# Design review: a minibinder against a Bacteroidota antibiotic biosynthesis monooxygenase

Target, antibiotic biosynthesis monooxygenase from Bacteroidota: MMRKIKIAKTGLAFPILILTVQTLVSCTKPAVQMESHQKVRLAKLIIDSTQLETYQAMLKEEIEASMRLEPGVMTLYAVAEKDNPAHITILEIYASEDAYKIHLQTPHFIKYKTGTKDMVKSLELVETIPLIPDMKIK

Starting minibinder: DEDLEDLIDEEDDEKSFGDFKNKQTILYFVKMVLNFIRELLEESGGKMSAEELKEEVKKAFGPRLSEKSIDKFVKKVLQ

Structure prediction before any mutation:
């Protein structure tokens, strides 16, 4: 199941909304009541270590364009594990589910996604609930 | 800020935006495209023509945007 998230070279229409289907599957809620329109998640990646420098350059370009161009992208904060730098986690905060859908359709995201697909060994997307909803990243 | 809805009618939305189904999604997309055009102008020192701007927008968004929509966005930025 998770292997299909690698977006193998099947067909190439633009159904990169596969994430939308995964979000719907997670709809057994509400242990915690949230009245927030923000979409918050973690993207956990394992990168081919022989391509790590190239991947990081492409990720930087994508994140910087997203932060400059998209009012709906609140943050894309990427970190690598210090002792295992091919293991990357990105904290993603979008103003809304709609803002997230736009992000997936941008030329800078598509360039990143298509250009790095053979570098990504594993992708896990974890939907999250903010513990402190009013907290801002300074 | 909501003046941006006037750039798009519902028939253009369905033809030009395909997968976008509501007004909020369209507004985020429109704002992003306008920021893209403004960035092109700023980087060029204001020296890009309407035709050059349309060509760059077509290269970046062409599969999704018709020429009619591209014209509207460029005109909006140029006034």
């Amino acid at each position: 199941m998770m292997r299909k998230i690698k977006i193998a070279k099947t067909g190439l229409a633009f159904p990169i909304l596969i994430l939308t289907v995964q979000t719907l599957v997670s709809c057994t809620k509400p242990a915690v009541q949230m009245e927030s329109h923000q979409k918050v998640r973690l993207a956990k990646l394992i990168i081919d270590s022989t391509q790590l420098e190239t991947y990081q350059a492409m990720l930087k370009e994508e994140i910087e364009a997203s932060m400059r161009l998209e009012p709906g992208v609140m943050t894309l904060y990427a970190v690598a594990e210090k002792d295992n730098p091919a293991h990357i986690t990105i904290l993603e905060i979008y103003a809304s589910e709609d803002a997230y859908k736009i992000h997936l359709q941008t030329p800078h995201f598509i360039k990143y996604k298509t250009g790095t697909k053979d570098m990504v060994k594993s992708l896990e997307l974890v939907e999250t609930i903010p513990l402190i909803p009013d907290m801002k990243i300074k | 800020d909501e003046d941006l809805e006037d750039l798009i009618d519902e028939e253009d939305d369905e033809k030009s935006f395909g997968d976008f189904k509501n007004k909020q999604t369209i507004l985020y997309f429109v704002k992003m495209v306008l920021n893209f055009i403004r960035e092109l102008l700023e980087e060029s020192g204001g020296k890009m023509s309407a035709e050059e701007l349309k060509e760059e927008v077509k290269k970046a968004f062409g599969p999704r945007l018709s020429e009619k929509s591209i014209d509207k966005f460029v005109k909006k930025v140029l006034q």

All structures and binding outcomes here were predicted by computation, and none was measured.

## The loop before helix 1, and helices 2 and 3

Scoring of F20M against the target placed its predicted binding level with the running best, then the starting design. The binder's Phe20, in the loop before helix 1, had rested against the target's Ile102, whereas methionine lay against the target's Lys101. One nonpolar contact seems to have paid for the other, and the edit was not kept.

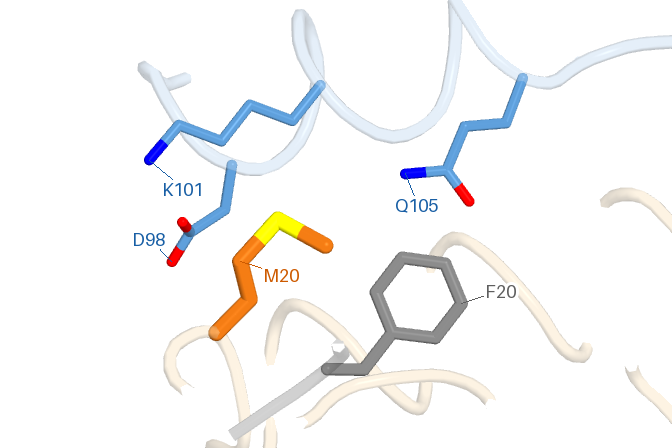
F20M near the target's Asp98, Lys101 and Gln105, with the old binder laid onto the new pose, the old side chain gray, the new one orange and target residues blue. Throughout, dashed lines are the polar contacts of just the one model drawn; only those that persist from model to model count as bonds in the text.

Once F61Y was introduced, the modelled interaction with the target remained about as strong as before. Phe61 in the binder's helix 2 had packed against the target's Pro107, and tyrosine did the same, although the binder's placement shifted. Either aromatic ring can cover a proline, and the added hydroxyl brought no evident benefit. The starting design remained the running best.

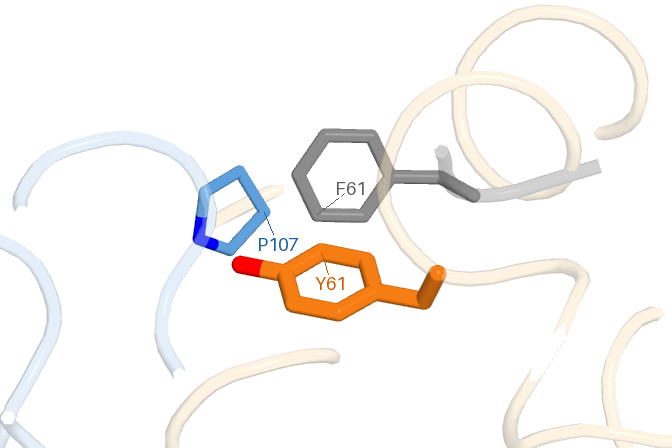
F61Y beside the target's Pro107.

Predicted binding, given D71E, stayed level. Neither aspartate nor glutamate at this position in the binder's helix 3 made lasting contact with the target, and the charge was unchanged. Elsewhere the binder's Phe20 picked up a contact with the target's Lys101, to no apparent advantage. The mutant was set aside.

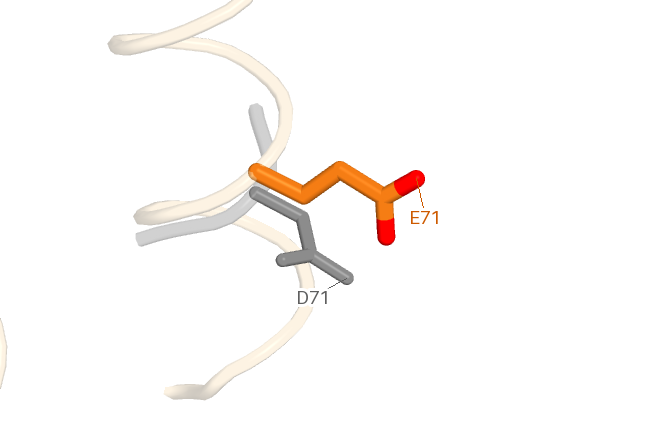
D71E, with no target residue close enough to be drawn.

What F61V did to predicted binding, relative to the running best, was reduce it. The mutant could not be placed on the target with confidence, so its contacts are unknown. Valine is much shorter than phenylalanine and may have failed to reach the target's Pro107, which both aromatic residues had covered. The binder kept Phe61.

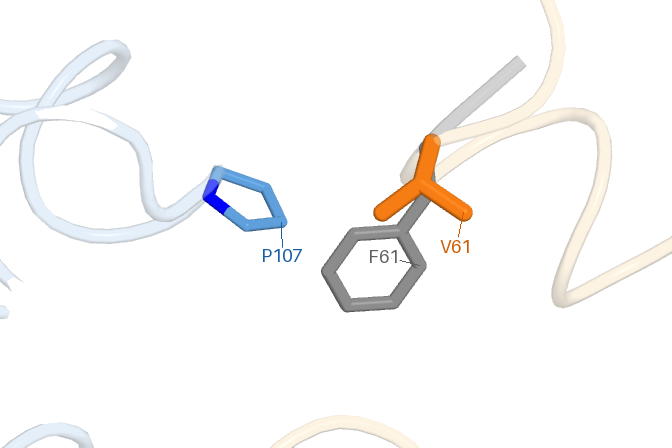
F61V laid onto the earlier design's pose, beside the target's Pro107.

## Helix 1 along the target's Leu69 to Gly72 and Asp98 to Ile102

The modelled interface after N35F+F36I was plausibly less stable than that of the running best. The binder's Asn35 had packed against the target's Leu69 and hydrogen-bonded to its backbone, while the binder's Phe36 only grazed the same leucine. No reliable arrangement emerged for the mutant. A phenylalanine side chain cannot make that hydrogen bond, which is one possible cause, but the two edits were not separated. Both were dropped.

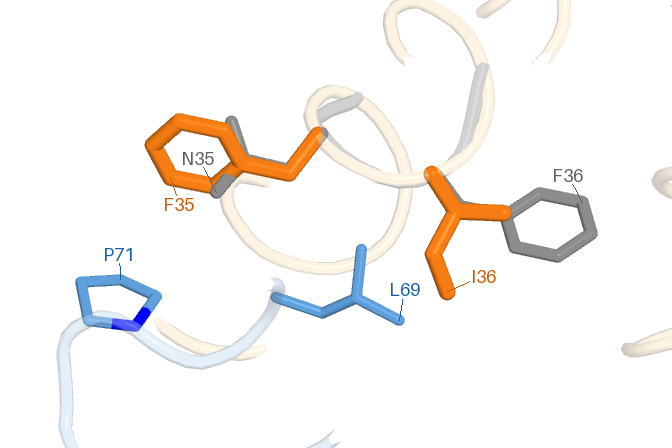
N35F+F36I laid onto the earlier design's pose, near the target's Leu69 and Pro71.

T25S+M32V was evaluated for its effect on predicted binding, and the call was strongly favorable. At binder position 25, serine preserved threonine's hydrogen bond and packing with the target's Asp98 but gave up the contact with its Ile102. At position 32, methionine had touched the target's Leu69 and Thr106, whereas valine sat against its Glu70 and Ile102.

The binder also shifted: its Tyr28 gained a hydrogen bond to the backbone of the target's Gly72, and its Phe36 reached the target's Pro107. Two smaller side chains may have let helix 1 settle more snugly, though neither edit can be credited alone. This mutant became the running best.

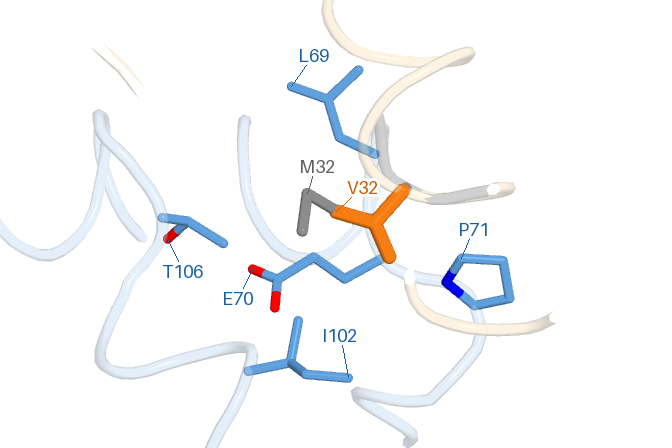
M32V among the target's Leu69, Glu70, Pro71, Ile102 and Thr106, with the old binder laid onto the new pose.

Scoring of Y28L placed its predicted binding above the running best. The binder's Tyr28 had lain against the target's Pro71, Gly72, Ala99 and Ile102. Leucine retained all these neighbors, with another shift in placement, and gave up the hydrogen bond to the Gly72 backbone. This largely nonpolar patch apparently valued the fit of a compact aliphatic side chain more than that bond. Y28L was carried forward alongside T25S+M32V.

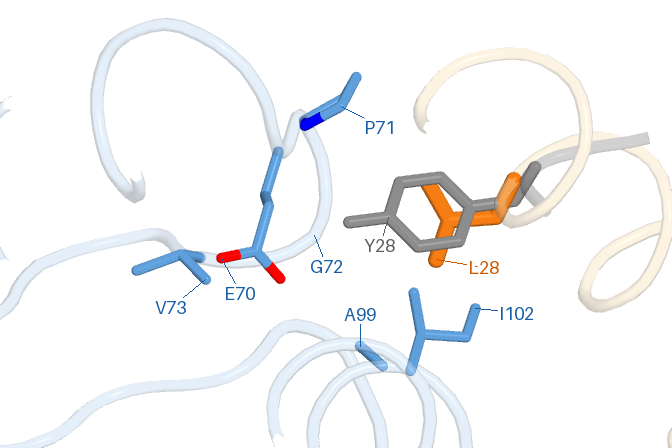
Y28L among the target's Glu70, Pro71, Gly72, Val73, Ala99 and Ile102.

Once F20M+L28Q was introduced, the predicted interaction weakened sharply. The binder's Phe20 had by now spread across the target's Asp98, Lys101 and Ile102, and methionine retained only Ile102. Glutamine at binder position 28 lost the target's Pro71 and Gly72 and merely brushed its Ala99 and Ile102. F20M had been neutral in the starting design, so the likelier culprit was a polar amide on a nonpolar patch. However, Phe20 had more contacts to lose here and may have shared in the cost. Neither edit was kept.

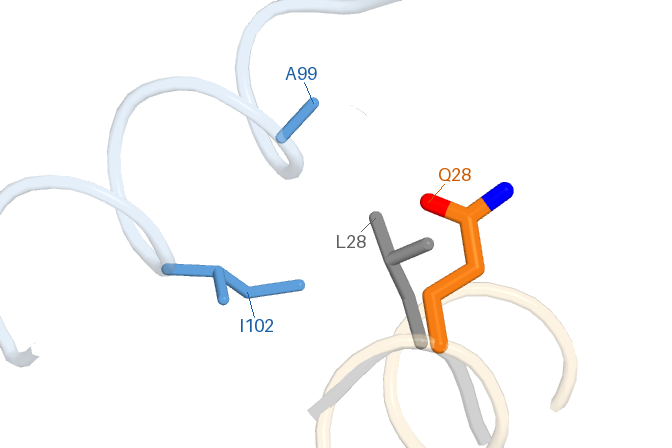
L28Q near the target's Ala99 and Ile102, with the old binder laid onto the new pose.

## The loop, helix 2 and the target's Pro107

Predicted binding, given D19K+F61Y, rose above the running best. Binder position 19, in the loop, had no persistent target contact as either aspartate or lysine. Tyr61 kept phenylalanine's contact with the target's Pro107 and added its Thr106.

That wider contact could have helped, yet F61Y alone had been neutral in the starting design. The earlier helix 1 edits may have positioned the ring differently, or the charge reversal at position 19 may have acted indirectly. The credit stayed with the pair, and both edits joined the running best.

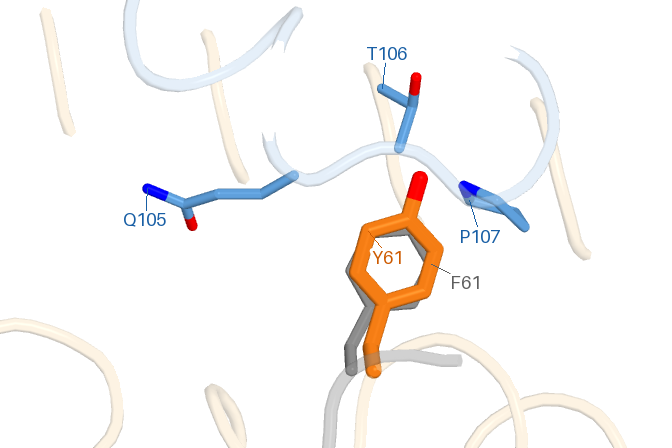
F61Y beside the target's Gln105, Thr106 and Pro107.

## The contact face of helix 1

What S25D+V32F did to predicted binding was reduce it greatly, leaving no trustworthy model of the complex. The binder's Ser25 had hydrogen-bonded to the target's Asp98, and an aspartate there would bring two negative charges together. The binder's Val32 had fitted against the target's Glu70 and Ile102, where a phenyl ring might be too bulky. Repulsion, crowding or both could account for the result, and the pair was discarded.

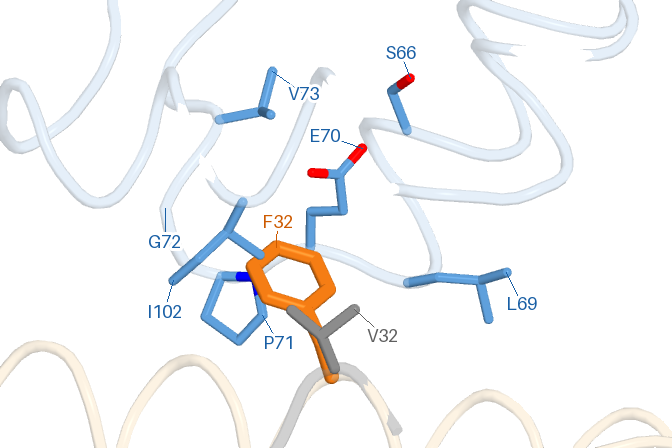
V32F laid onto the earlier design's pose, among the target's Ser66, Leu69, Glu70, Pro71, Gly72, Val73 and Ile102.

The modelled interface after D1E+F36Y was plausibly as stable as before. The binder's first residue made no sustained target contact in either form. At binder position 36, tyrosine lay against the target's Pro107 just as phenylalanine had, suggesting that the ring supplied the contact and the hydroxyl was merely tolerated. The running best was unchanged.

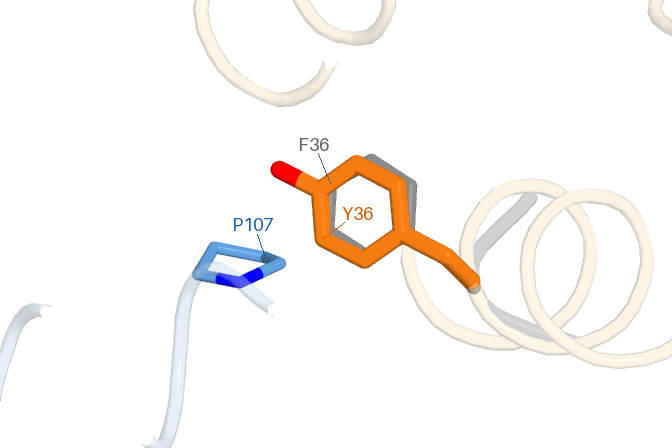
F36Y beside the target's Pro107.

L28W was evaluated for its effect on predicted binding, and the call was unfavorable. Tryptophan at binder position 28 kept the target's Pro71 and Ala99, but exchanged Gly72 and Ile102 for Ala95 and Ser96. The large indole seems to have reached beyond the patch that leucine filled. Together with the tyrosine comparison, this suggested that more hydrophobic surface was no substitute for the right shape. Leu28 stayed.

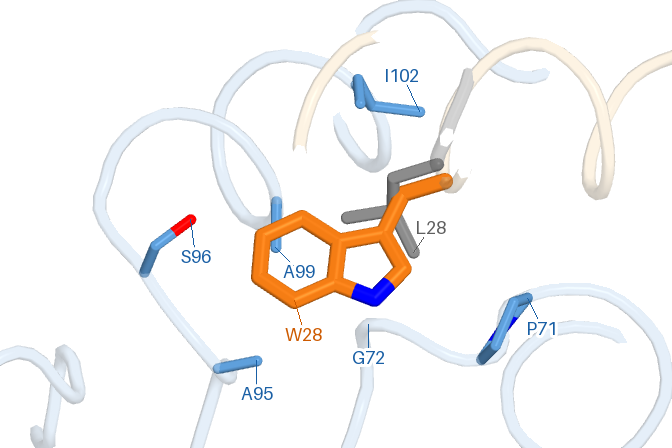
L28W among the target's Pro71, Gly72, Ala95, Ser96, Ala99 and Ile102.

Scoring of N35W placed its predicted binding below the running best. Tryptophan at binder position 35 still touched the target's Leu69 and added its Pro71, but asparagine's hydrogen bond to the Leu69 backbone was gone. The extra packing apparently did not compensate. This single edit supported a preference for a small polar residue here, in keeping with the earlier mutant containing N35F. Asn35 was retained.

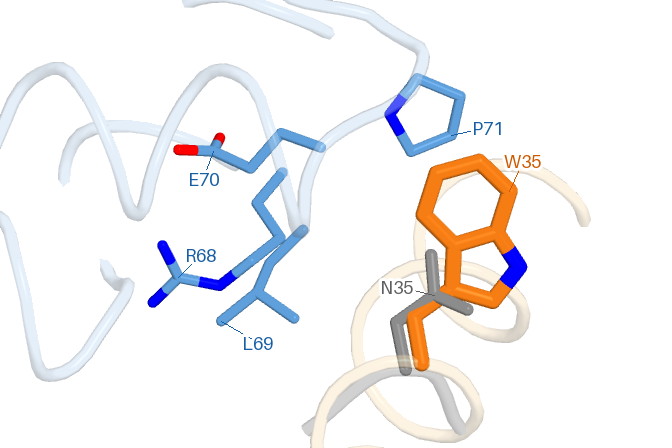
N35W near the target's Arg68, Leu69, Glu70 and Pro71.

## Helices 1 and 2 from the target's Arg68 to Gln105

Once L28Y+E39L was introduced, the modelled interaction weakened greatly. Tyrosine at binder position 28 had the same neighbors as leucine and restored the hydrogen bond to the backbone of the target's Gly72. The binder's Glu39 had formed a salt bridge with the target's Arg68 and touched its Leu69. Leucine packed against both, while the binder's Glu42 took up a salt bridge with Arg68.

Tyrosine had already fared worse than leucine at position 28, so it probably contributed, but the contacts did not explain so large a loss. The mutant was rejected.

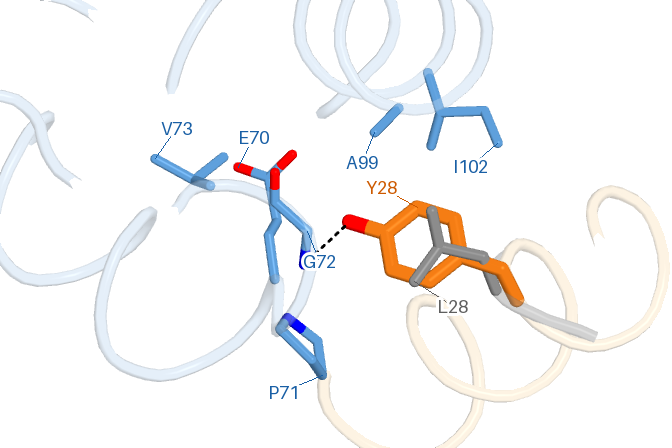
L28Y among the target's Glu70, Pro71, Gly72, Val73, Ala99 and Ile102.

Predicted binding, given E39L+R64N, stayed level with the running best. The binder's Leu39 touched only the target's Leu69, and the binder's Glu42 again paired with the target's Arg68. In the binder's helix 2, Asn64 kept arginine's packing against the target's Gln105 but lost the hydrogen bond.

Neither original polar contact appeared essential, perhaps in part because Glu42 stood in for Glu39. This pointed further toward tyrosine as the main problem in the preceding mutant, although E39L was never tested alone. The edits were not adopted.

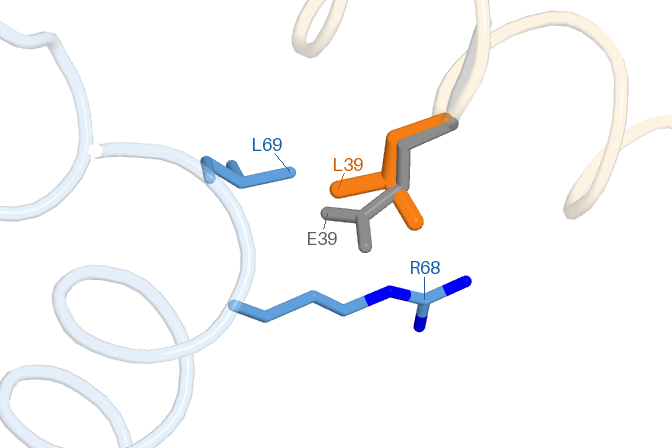
E39L near the target's Arg68 and Leu69, with the old binder laid onto the new pose.

What L28S+V32A did to predicted binding was reduce it steeply. The binder's Ser28 only skimmed the target's Pro71 and Ile102. The binder's Ala32 lost the target's Glu70 and Ile102, keeping just a faint contact with its Leu69. The binder's Tyr61 also came away from the target's Thr106. Shrinking both helix 1 side chains probably left too little nonpolar surface to seat the binder, and neither edit was kept.

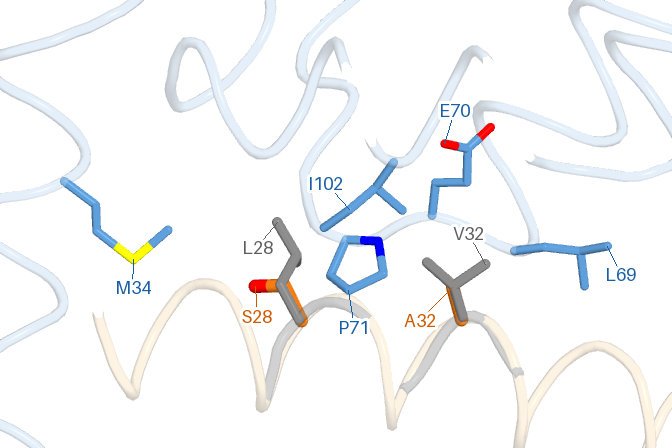
L28S+V32A near the target's Met34, Leu69, Glu70, Pro71 and Ile102, with the old binder laid onto the new pose.

## The interface as a whole

The best design overall carried D19K+T25S+Y28L+M32V+F61Y. Its interface was modelled with confidence, and its predicted binding was far better than that of the starting design.

Final minibinder: DEDLEDLIDEEDDEKSFGKFKNKQSILLFVKVVLNFIRELLEESGGKMSAEELKEEVKKAYGPRLSEKSIDKFVKKVLQ

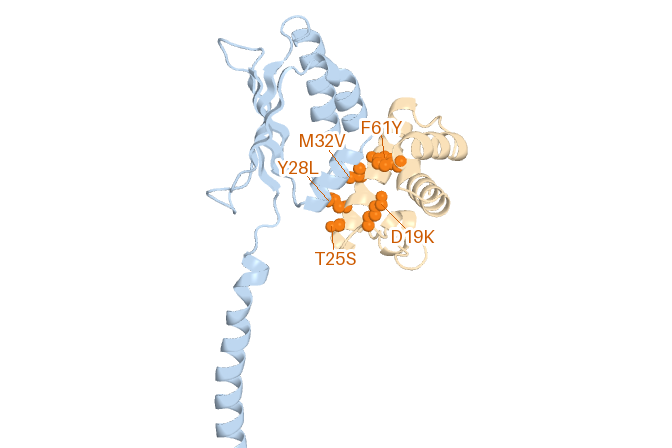
The whole final complex, with the target pale blue, the binder pale orange and the side chains that differ from the start as orange spheres.

The predictions favor medium-sized aliphatic side chains at the center of binder helix 1. Leucine at position 28 covered the target's Pro71, Gly72, Ala99 and Ile102, and valine at position 32 met its Glu70 and Ile102. The binder's Phe20 and Phe29 also rested on the target's Ile102, and the binder's Lys31 on its Pro71, though positions 29 and 31 were never varied.

On either side of this core, the models favor small, uncharged hydrogen-bonding residues: the binder's Ser25 toward the target's Asp98, and its Asn35 toward the backbone of the target's Leu69. Ser25 and Val32 were supported only as a pair. The target's Pro107 suited aromatic rings at binder positions 36 and 61, with phenylalanine or tyrosine acceptable at each and the binder's Ala60 alongside. The polar contacts of the binder's Glu39 and Arg64 looked replaceable, though the target's Arg68 still had an acidic partner when they were changed.

The predictions argue against tyrosine or tryptophan at binder position 28, tryptophan at 35 and valine at 61. On the weaker evidence of paired edits, they also discourage polar residues at 28, an acid at 25 facing the target's Asp98, phenylalanine at 35, and either a bulky ring or an alanine at 32.